# Reshaping a minibinder against yeast ATP synthase subunit delta

A phenylalanine, flanked by a serine and an aspartate in a short loop between helical segments, was the landmark of this site. The target was mitochondrial ATP synthase subunit delta from Saccharomycetales, and the binder was a three-helix design of 79 residues.

Target sequence: MDYNALSTIARSTAFVARRSLATEAPAASSALKLSFSLPFQTLYNDAEVSQVNIPAATGVMGVLVNHVPTVEELKPGVITIIENQGKSSTFFINGGFATVQPNSKLSITAIEAFPLDSFDSNEIKAQITEAQKDLTSQDQEVAAEASIKLELLQALESVAK

Starting binder: DRARRRLARAIEYFAIGLEFLLFIKEEAFEEELEEIRERYERVAEALIAEGAEEEAEELRRFFRRAVERVRREFERRLQ

In silico complex, binder last:
Amino acid sequence: MDYNALSTIARSTAFVARRSLATEAPAASSALKLSFSLPFQTLYNDAEVSQVNIPAATGVMGVLVNHVPTVEELKPGVITIIENQGKSSTFFINGGFATVQPNSKLSITAIEAFPLDSFDSNEIKAQITEAQKDLTSQDQEVAAEASIKLELLQALESVAK
Amino acid sequence: DRARRRLARAIEYFAIGLEFLLFIKEEAFEEELEEIRERYERVAEALIAEGAEEEAEELRRFFRRAVERVRREFERRLQ
């Protein structure tokens, strides 16, 4: 893999179907390798995993070993990482990008990530109520800030438990 | 210049990350804050290594004040 291959894929790529390539032809890797990074930290570094679910702009997308190469913009939502033996980790992200490479390497770059289980669903609901009050503010900056905050909180509420 | 741009980006990043702490469980607050602090320390060390000590000090002052604000607000929400 190199920058030229990723850049070419990003510019010329339309939609790529997810589950069309679960075959034995490329038996070079028995596992998906995940690299998951924030601007100032790496959370997973070429770690062997079974499946990663990502909140792609086109919908929630499952990535398995030998997934077709693709580049996906990520929306605020949940990344689910399923490790071998069934252990799973869930993170809420506020946007990012994911790249699937031909050698079963998945790279995710997110702006921020928190373990989903660390969120307080009752506080999220309370904050939604407060933000809704500010949507009709006569101060345009207050209303705009409330709208942005509400989108984030609603995405969190839909996935937090 | 380059150091100033990195400082501005870091401030934006940490402001966003610290604001998320207001939505997490009481028992998770200190652990998540420590994760953010470790990221901050790596950025501050990188700025110092590049000779951008003034920018590193500005980031340190921002981070300290931001953490103090978030702690006060989080404690108020628990009451």
């Amino acid at each position: 893999m190199d920058y030229n291959a990723l850049s070419t894929i990003a510019r010329s790529t339309a939609f790529v179907a997810r589950r069309s390539l679960a075959t034995e032809a490329p038996a070079a890797s028995s596992a998906l390798k995940l690299s998951f990074s924030l601007p100032f930290q790496t959370l997973y570094n070429d770690a062997e995993v079974s499946q990663v679910n990502i909140p792609a702009a086109t919908g929630v997308m499952g990535v398995l070993v030998n997934h077709v190469p693709t580049v996906e913009e990520l929306k605020p939502g949940v990344i689910t990482i399923i490790e071998n033996q069934g252990k799973s980790s869930t993170f809420f992200i506020n946007g990012g990008f994911a790249t699937v490479q031909p050698n079963s390497k998945l790279s995710i770059t997110a702006i921020e990530a928190f373990p989903l289980d660390s969120f307080d669903s009752n506080e999220i609901k309370a904050q939604i109520t407060e933000a809704q009050k500010d949507l009709t503010s006569q101060d345009q900056e207050v209303a705009a800030e409330a709208s942005i905050k509400l989108e984030l909180l609603q995405a969190l509420e839909s996935v937090a438990k | 210049d380059r150091a100033r741009r990195r400082l501005a980006r870091a401030i934006e990043y940490f402001a966003i990350g610290l604001e998320f702490l207001l939505f997490i469980k009481e028992e998770a607050f200190e652990e998540e804050l420590e994760e953010i602090r470790e990221r901050y320390e790596r950025v501050a060390e990188a700025l110092i290594a590049e000779g951008a000590e003034e920018e590193a000090e500005e980031l340190r002052r921002f981070f300290r004040r931001a953490v103090e604000r978030v702690r006060r607000e989080f404690e108020r929400r628990l009451q």

All structures and outcomes here were computed, and none of the predicted binding was checked by experiment.

## Variant 1: R77Q

R77Q removed a positive charge from binder helix 3. The starting design could not be placed reliably on the target, so the arginine had no assignable partners. The variant ranked about the same. Its placement was still uncertain, and the starting design remained the current lead.

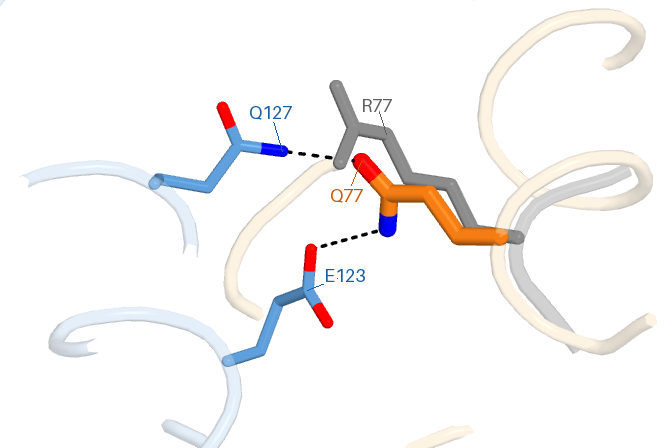
R77Q with target E123 and Q127, showing the old side chain in gray, the new one in orange and target residues in blue. Here and below, any dashes link polar atoms that lie close in one sampled model; the text follows the consensus of the predictions, so the two can differ.

## Variant 2: I24F

I24F changed the binder loop after helix 1, where the isoleucine likewise had no defined contacts. The modelled interface improved greatly, and this became the current lead. The binder now took up a definite position, with F24 against target F114, S118 and F119. A broad ring probably suited this aromatic patch better than a short, branched side chain.

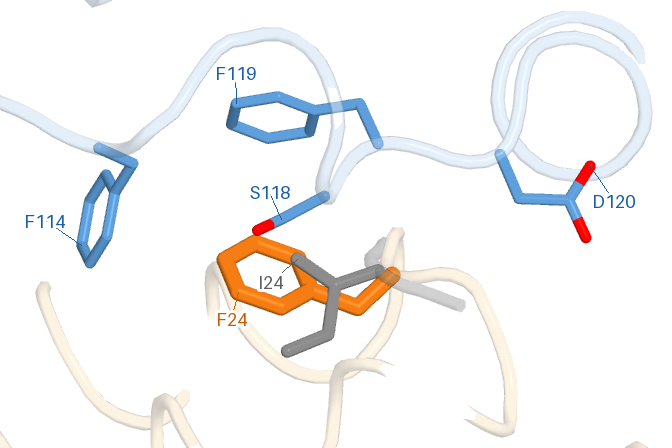
I24F with target F114, S118, F119 and D120.

## Variant 3: G17S and F23L

Both mutations lay in binder helix 1. G17 had grazed target E112 and F114, while F23 had rested on target F119, Q127 and L153 and made a backbone hydrogen bond with D120. The pair gave a better predicted binder and was kept.

Both new residues retained the old contacts. Elsewhere, binder K25 gained packing on target S118, and binder I16 eased off target E112. A subtle reseating may have helped, but neither mutation could be credited separately.

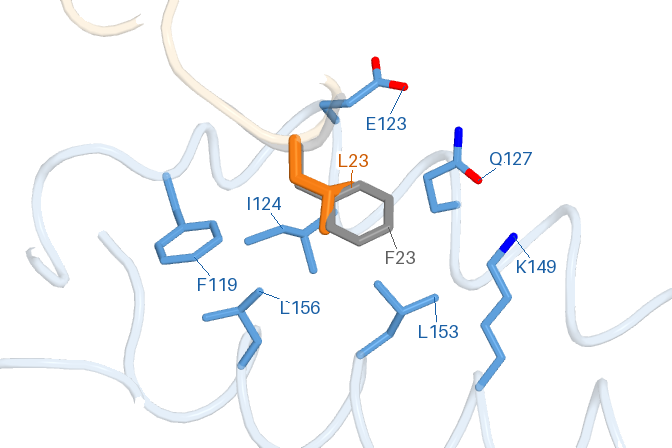
F23L with target F119, Q127, L153 and their neighbours.

## Variant 4: I16S

I16S replaced a helix 1 isoleucine that only brushed target E112. The variant ranked higher and became the current lead. S16 had no persistent contact itself, but target E112 gained a hydrogen bond from binder Y13 and a salt bridge with binder R39. In this background, the smaller residue may have let those polar partners reach the carboxylate.

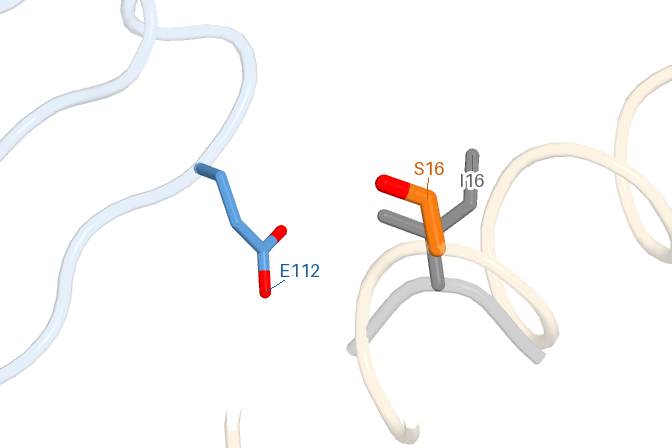
I16S with target E112.

## Variant 5: E31R

E31R reversed a charge in binder helix 2, where the glutamate had no lasting target contact. The ranking hardly moved, and the mutation was set aside. R31 formed a hydrogen bond to target S118, which apparently added little, perhaps because water competes well for such bonds.

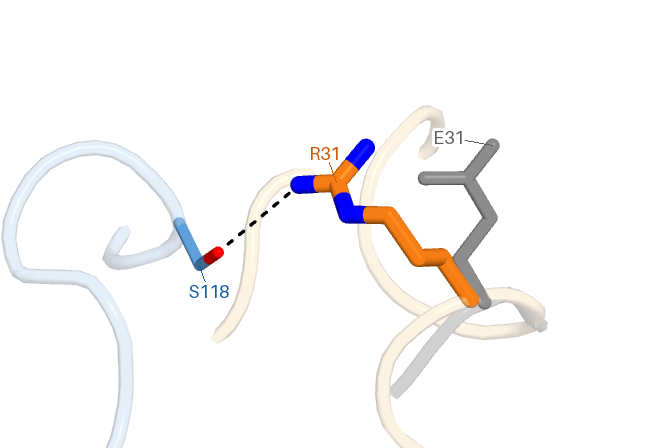
E31R with target S118.

## Variant 6: R9F and F20M

In binder helix 1, R9 had made no steady contact, whereas F20 had lain against target N94, E112, F114, F119 and L152. With both mutated, predicted binding was about the same, so the current lead stood.

F9 reached target P39 and F40, while M20 kept only F114, F119 and L152. Hydrogen bonding to target E112 passed from binder Y13 to S16 and S17. Gains and losses may have cancelled, or each may simply have been small.

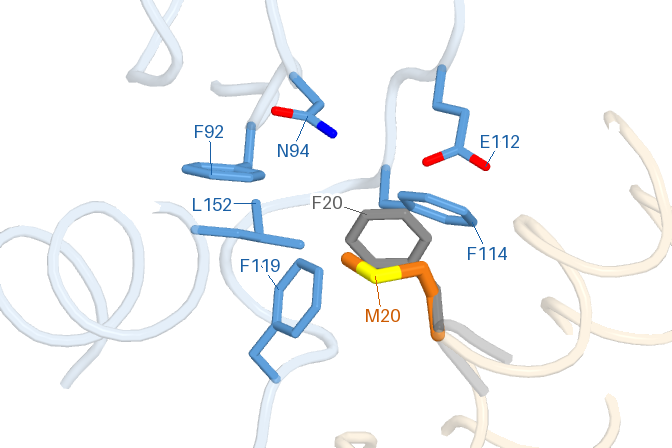
F20M with target F92, N94, E112, F114, F119 and L152.

## Variant 7: K25I

K25I altered a binder loop lysine that lay along target S118, F119 and D120. It had hydrogen-bonded to the backbone of target D117 and paired backbone to backbone with S118. The modelled interaction got much weaker, and the mutation was dropped.

I25 kept the S118 backbone bond and D120 packing but lost the bond to D117. The binder shifted, and its Y13, E32 and I36 lost packing on target E112, P115 and F114, respectively. Isoleucine's side chain cannot donate a hydrogen bond, which probably released an anchor; its branching may also have strained the loop.

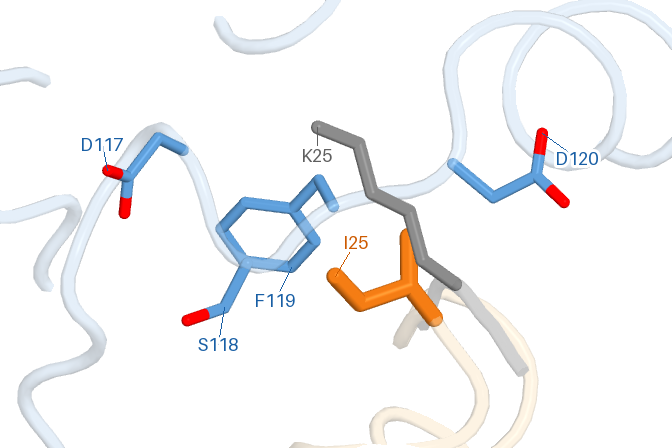
K25I with target D117, S118, F119 and D120.

## Variant 8: Y13V and E31R

Binder Y13, in helix 1, had touched target P39, F40 and E112 and hydrogen-bonded to the last, while binder E31 still lacked a partner. The modelled interface improved, and both mutations were carried forward.

V13 stayed on target P39 and F40, and R31 bonded to target S118. Binder A10 now reached target F40 and binder S16 bonded to target E112, although the salt bridge from binder R39 disappeared. Since E31R alone had changed little, Y13V likely mattered, by itself or in combination, perhaps by letting helix 1 settle closer.

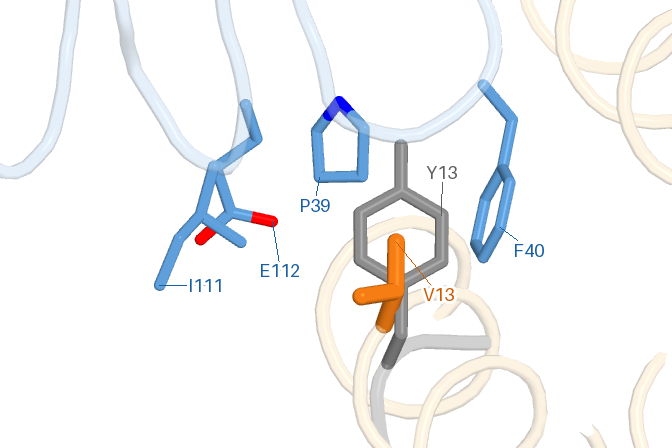
Y13V with target P39, F40, I111 and E112.

## Variant 9: R9F

R9F returned alone, replacing a binder arginine that now skimmed target P39, F40 and I111. The variant ranked level with the current lead and was not kept. F9 packed against target P39 and F40, and binder V13 reached target I111. That patch may already have been adequately covered.

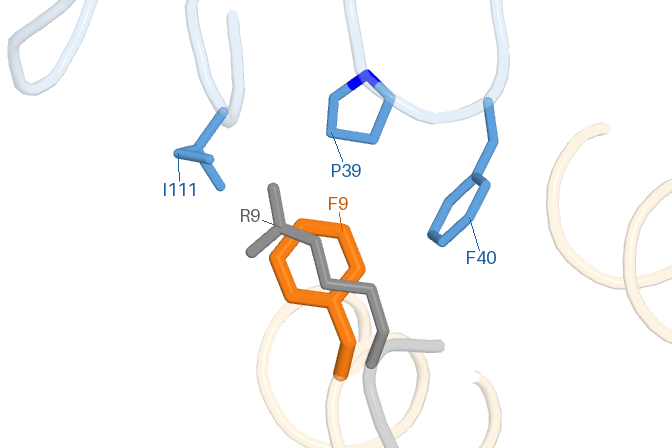
R9F with target P39, F40 and I111.

## Variant 10: R6L

R6L lay a turn earlier in binder helix 1, where the arginine had no consistent partner. Predicted binding was essentially unchanged, leaving the current lead in place. L6 met target F40, but again extra hydrophobic contact there seemed to offer little.

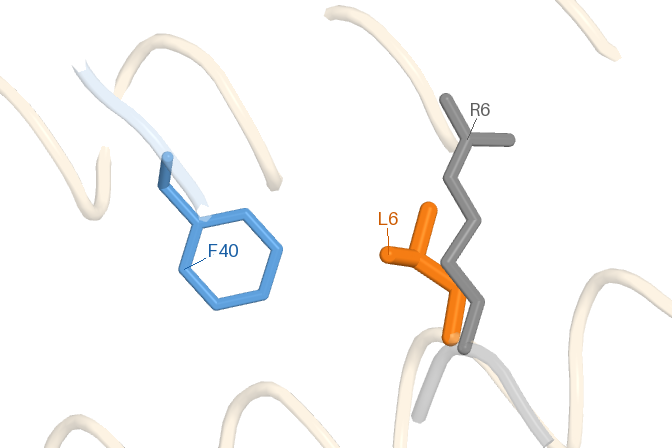
R6L with target F40.

## Variant 11: L23Y and A28L

Binder L23 had sat against target F119, Q127 and L153, and binder A28, in helix 2, against target S118. Enlarging both produced a poorer predicted binder, which was discarded.

The new residues kept those partners, and Y23 added target K149. However, binder R31 and E32 lost their hydrogen bonds to target S118, and E32 left target P115. Added bulk may have pushed helix 2 away, though either mutation could have been responsible.

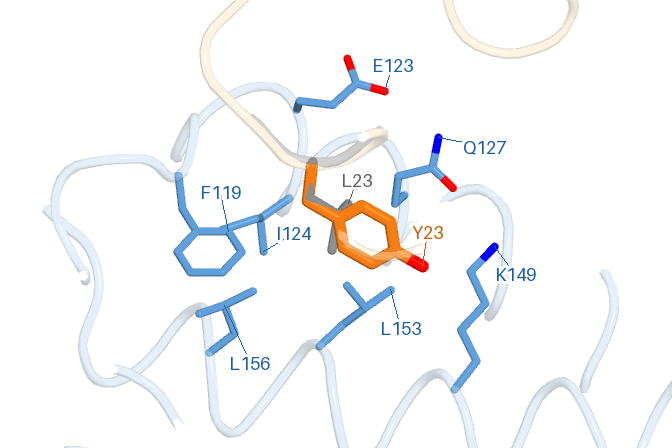
L23Y with target F119, Q127, K149, L153 and nearby residues.

## Variant 12: A15S and F20M

In binder helix 1, A15 had no regular target contact, while F20 had covered target E112, F114, F119 and L152. The modelled interface held steady, and neither mutation was retained. S15 found no partner, and M20 gave up only E112, suggesting that flexible methionine could supply the important hydrophobic contacts.

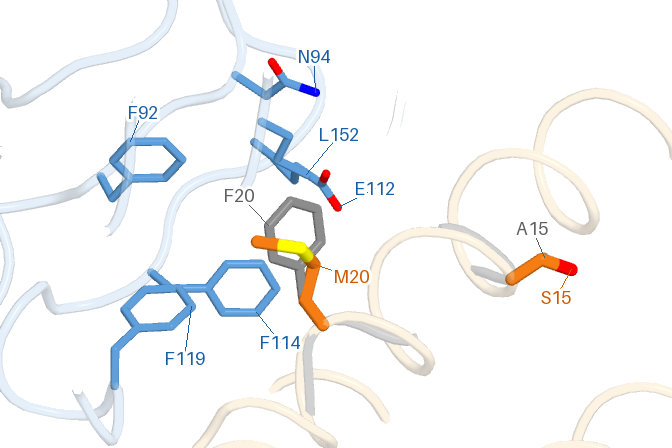
F20M and A15S with target residues including E112, F114, F119 and L152.

## Variant 13: F20M and R39G

The same phenylalanine was mutated alongside binder R39, a helix 2 residue that had packed against and hydrogen-bonded to target Q41. This variant also ranked about the same and was not adopted. M20 behaved as before, and G39 merely grazed target F40. Binder E35 took over the hydrogen bond to target Q41, possibly compensating for the arginine.

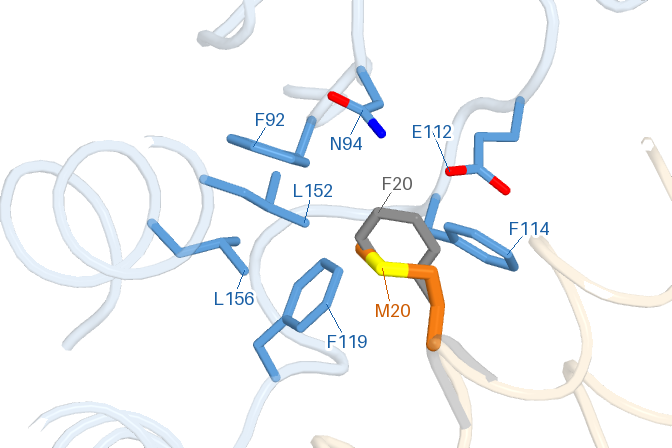
F20M with target F114, F119, L152 and surrounding residues.

## Variant 14: K25R

K25R revisited the binder loop lysine that bonded to the backbone at target D117 and S118. The modelled interaction was about as strong as before, so lysine stayed. R25 preserved both bonds and the packing on target D120, while losing that on S118 and F119. Isoleucine had lost the same packing, which pointed to the D117 bond, or a long cationic side chain, as the important feature.

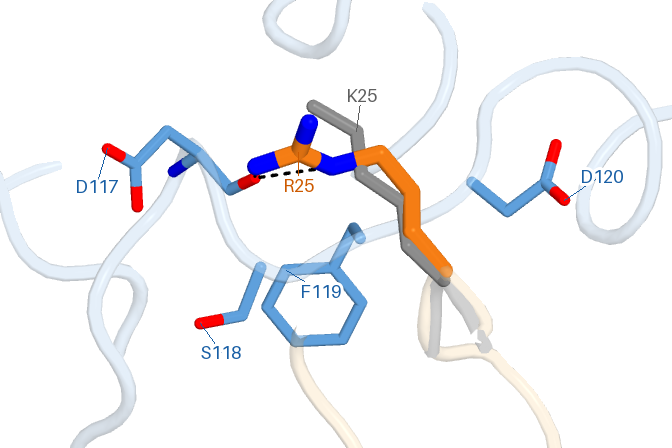
K25R with target D117, S118, F119 and D120.

## Variant 15: L23V

L23V shortened the binder leucine that touched target F119, Q127 and L153. The modelled interface deteriorated, and leucine was retained. V23 kept target F119, Q127 and the D120 backbone bond, but traded L153 for E123 and I124. Valine probably lacked the reach for that hydrophobic contact.

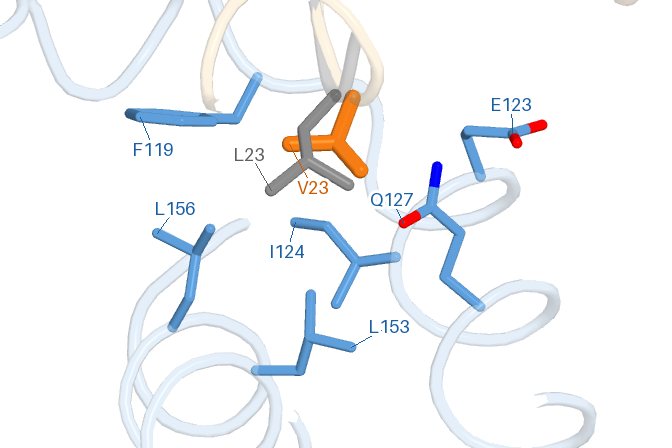
L23V with target F119, E123, I124, Q127, L153 and L156.

## Variant 16: S16I and R39G

Binder S16 had hydrogen-bonded to target E112, and binder R39 to target Q41. Mutating both left the ranking much the same and the current lead unchanged. I16 packed against target E112, G39 brushed target F40, and binder E35 again bonded to target Q41. Serine's earlier advantage may therefore have depended on its surroundings, although the paired mutation left this unresolved.

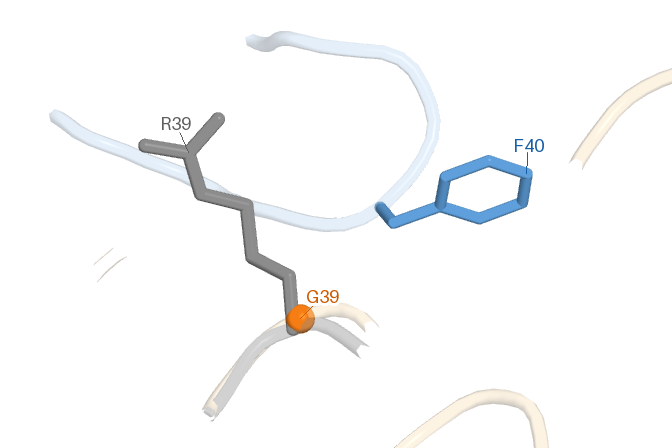
R39G with target F40, the old binder superimposed on the new pose.

## What the predictions favored

The best design was variant 8, carrying Y13V, I16S, G17S, F23L, I24F and E31R. It ranked far higher than the start and had a confidently predicted interface.

Final binder: DRARRRLARAIEVFASSLEFLLLFKEEAFERELEEIRERYERVAEALIAEGAEEEAEELRRFFRRAVERVRREFERRLQ

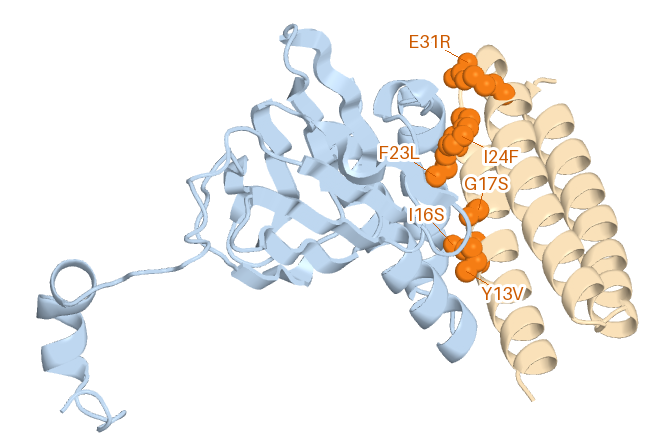
The final complex, with the target pale blue, the binder pale orange and side chains that differ from the start as orange spheres.

The predictions favored a hydrophobic centre over target F114 and F119, with phenylalanine at binder position 24 and phenylalanine or methionine at 20. Position 23 suited leucine, which reached target L153 with moderate bulk. Beside this centre, they favored backbone pairing with target S118 and D120, and lysine or arginine at binder position 25 to bond with the backbone of target D117.

At the edges, the best model placed a compact valine at binder position 13 against target P39 and F40, and serines at 16 and 17 against target E112. Binder R31 and E32 bonded to target S118, and binder R77 formed salt bridges with target D120 and E123, though these polar contacts were not shown to be essential.

The predictions argued against isoleucine at binder position 25, valine at 23, and enlarging 23 and 28 together. Extra hydrophobic residues at 6 or 9 added contact with target F40 without a predicted gain.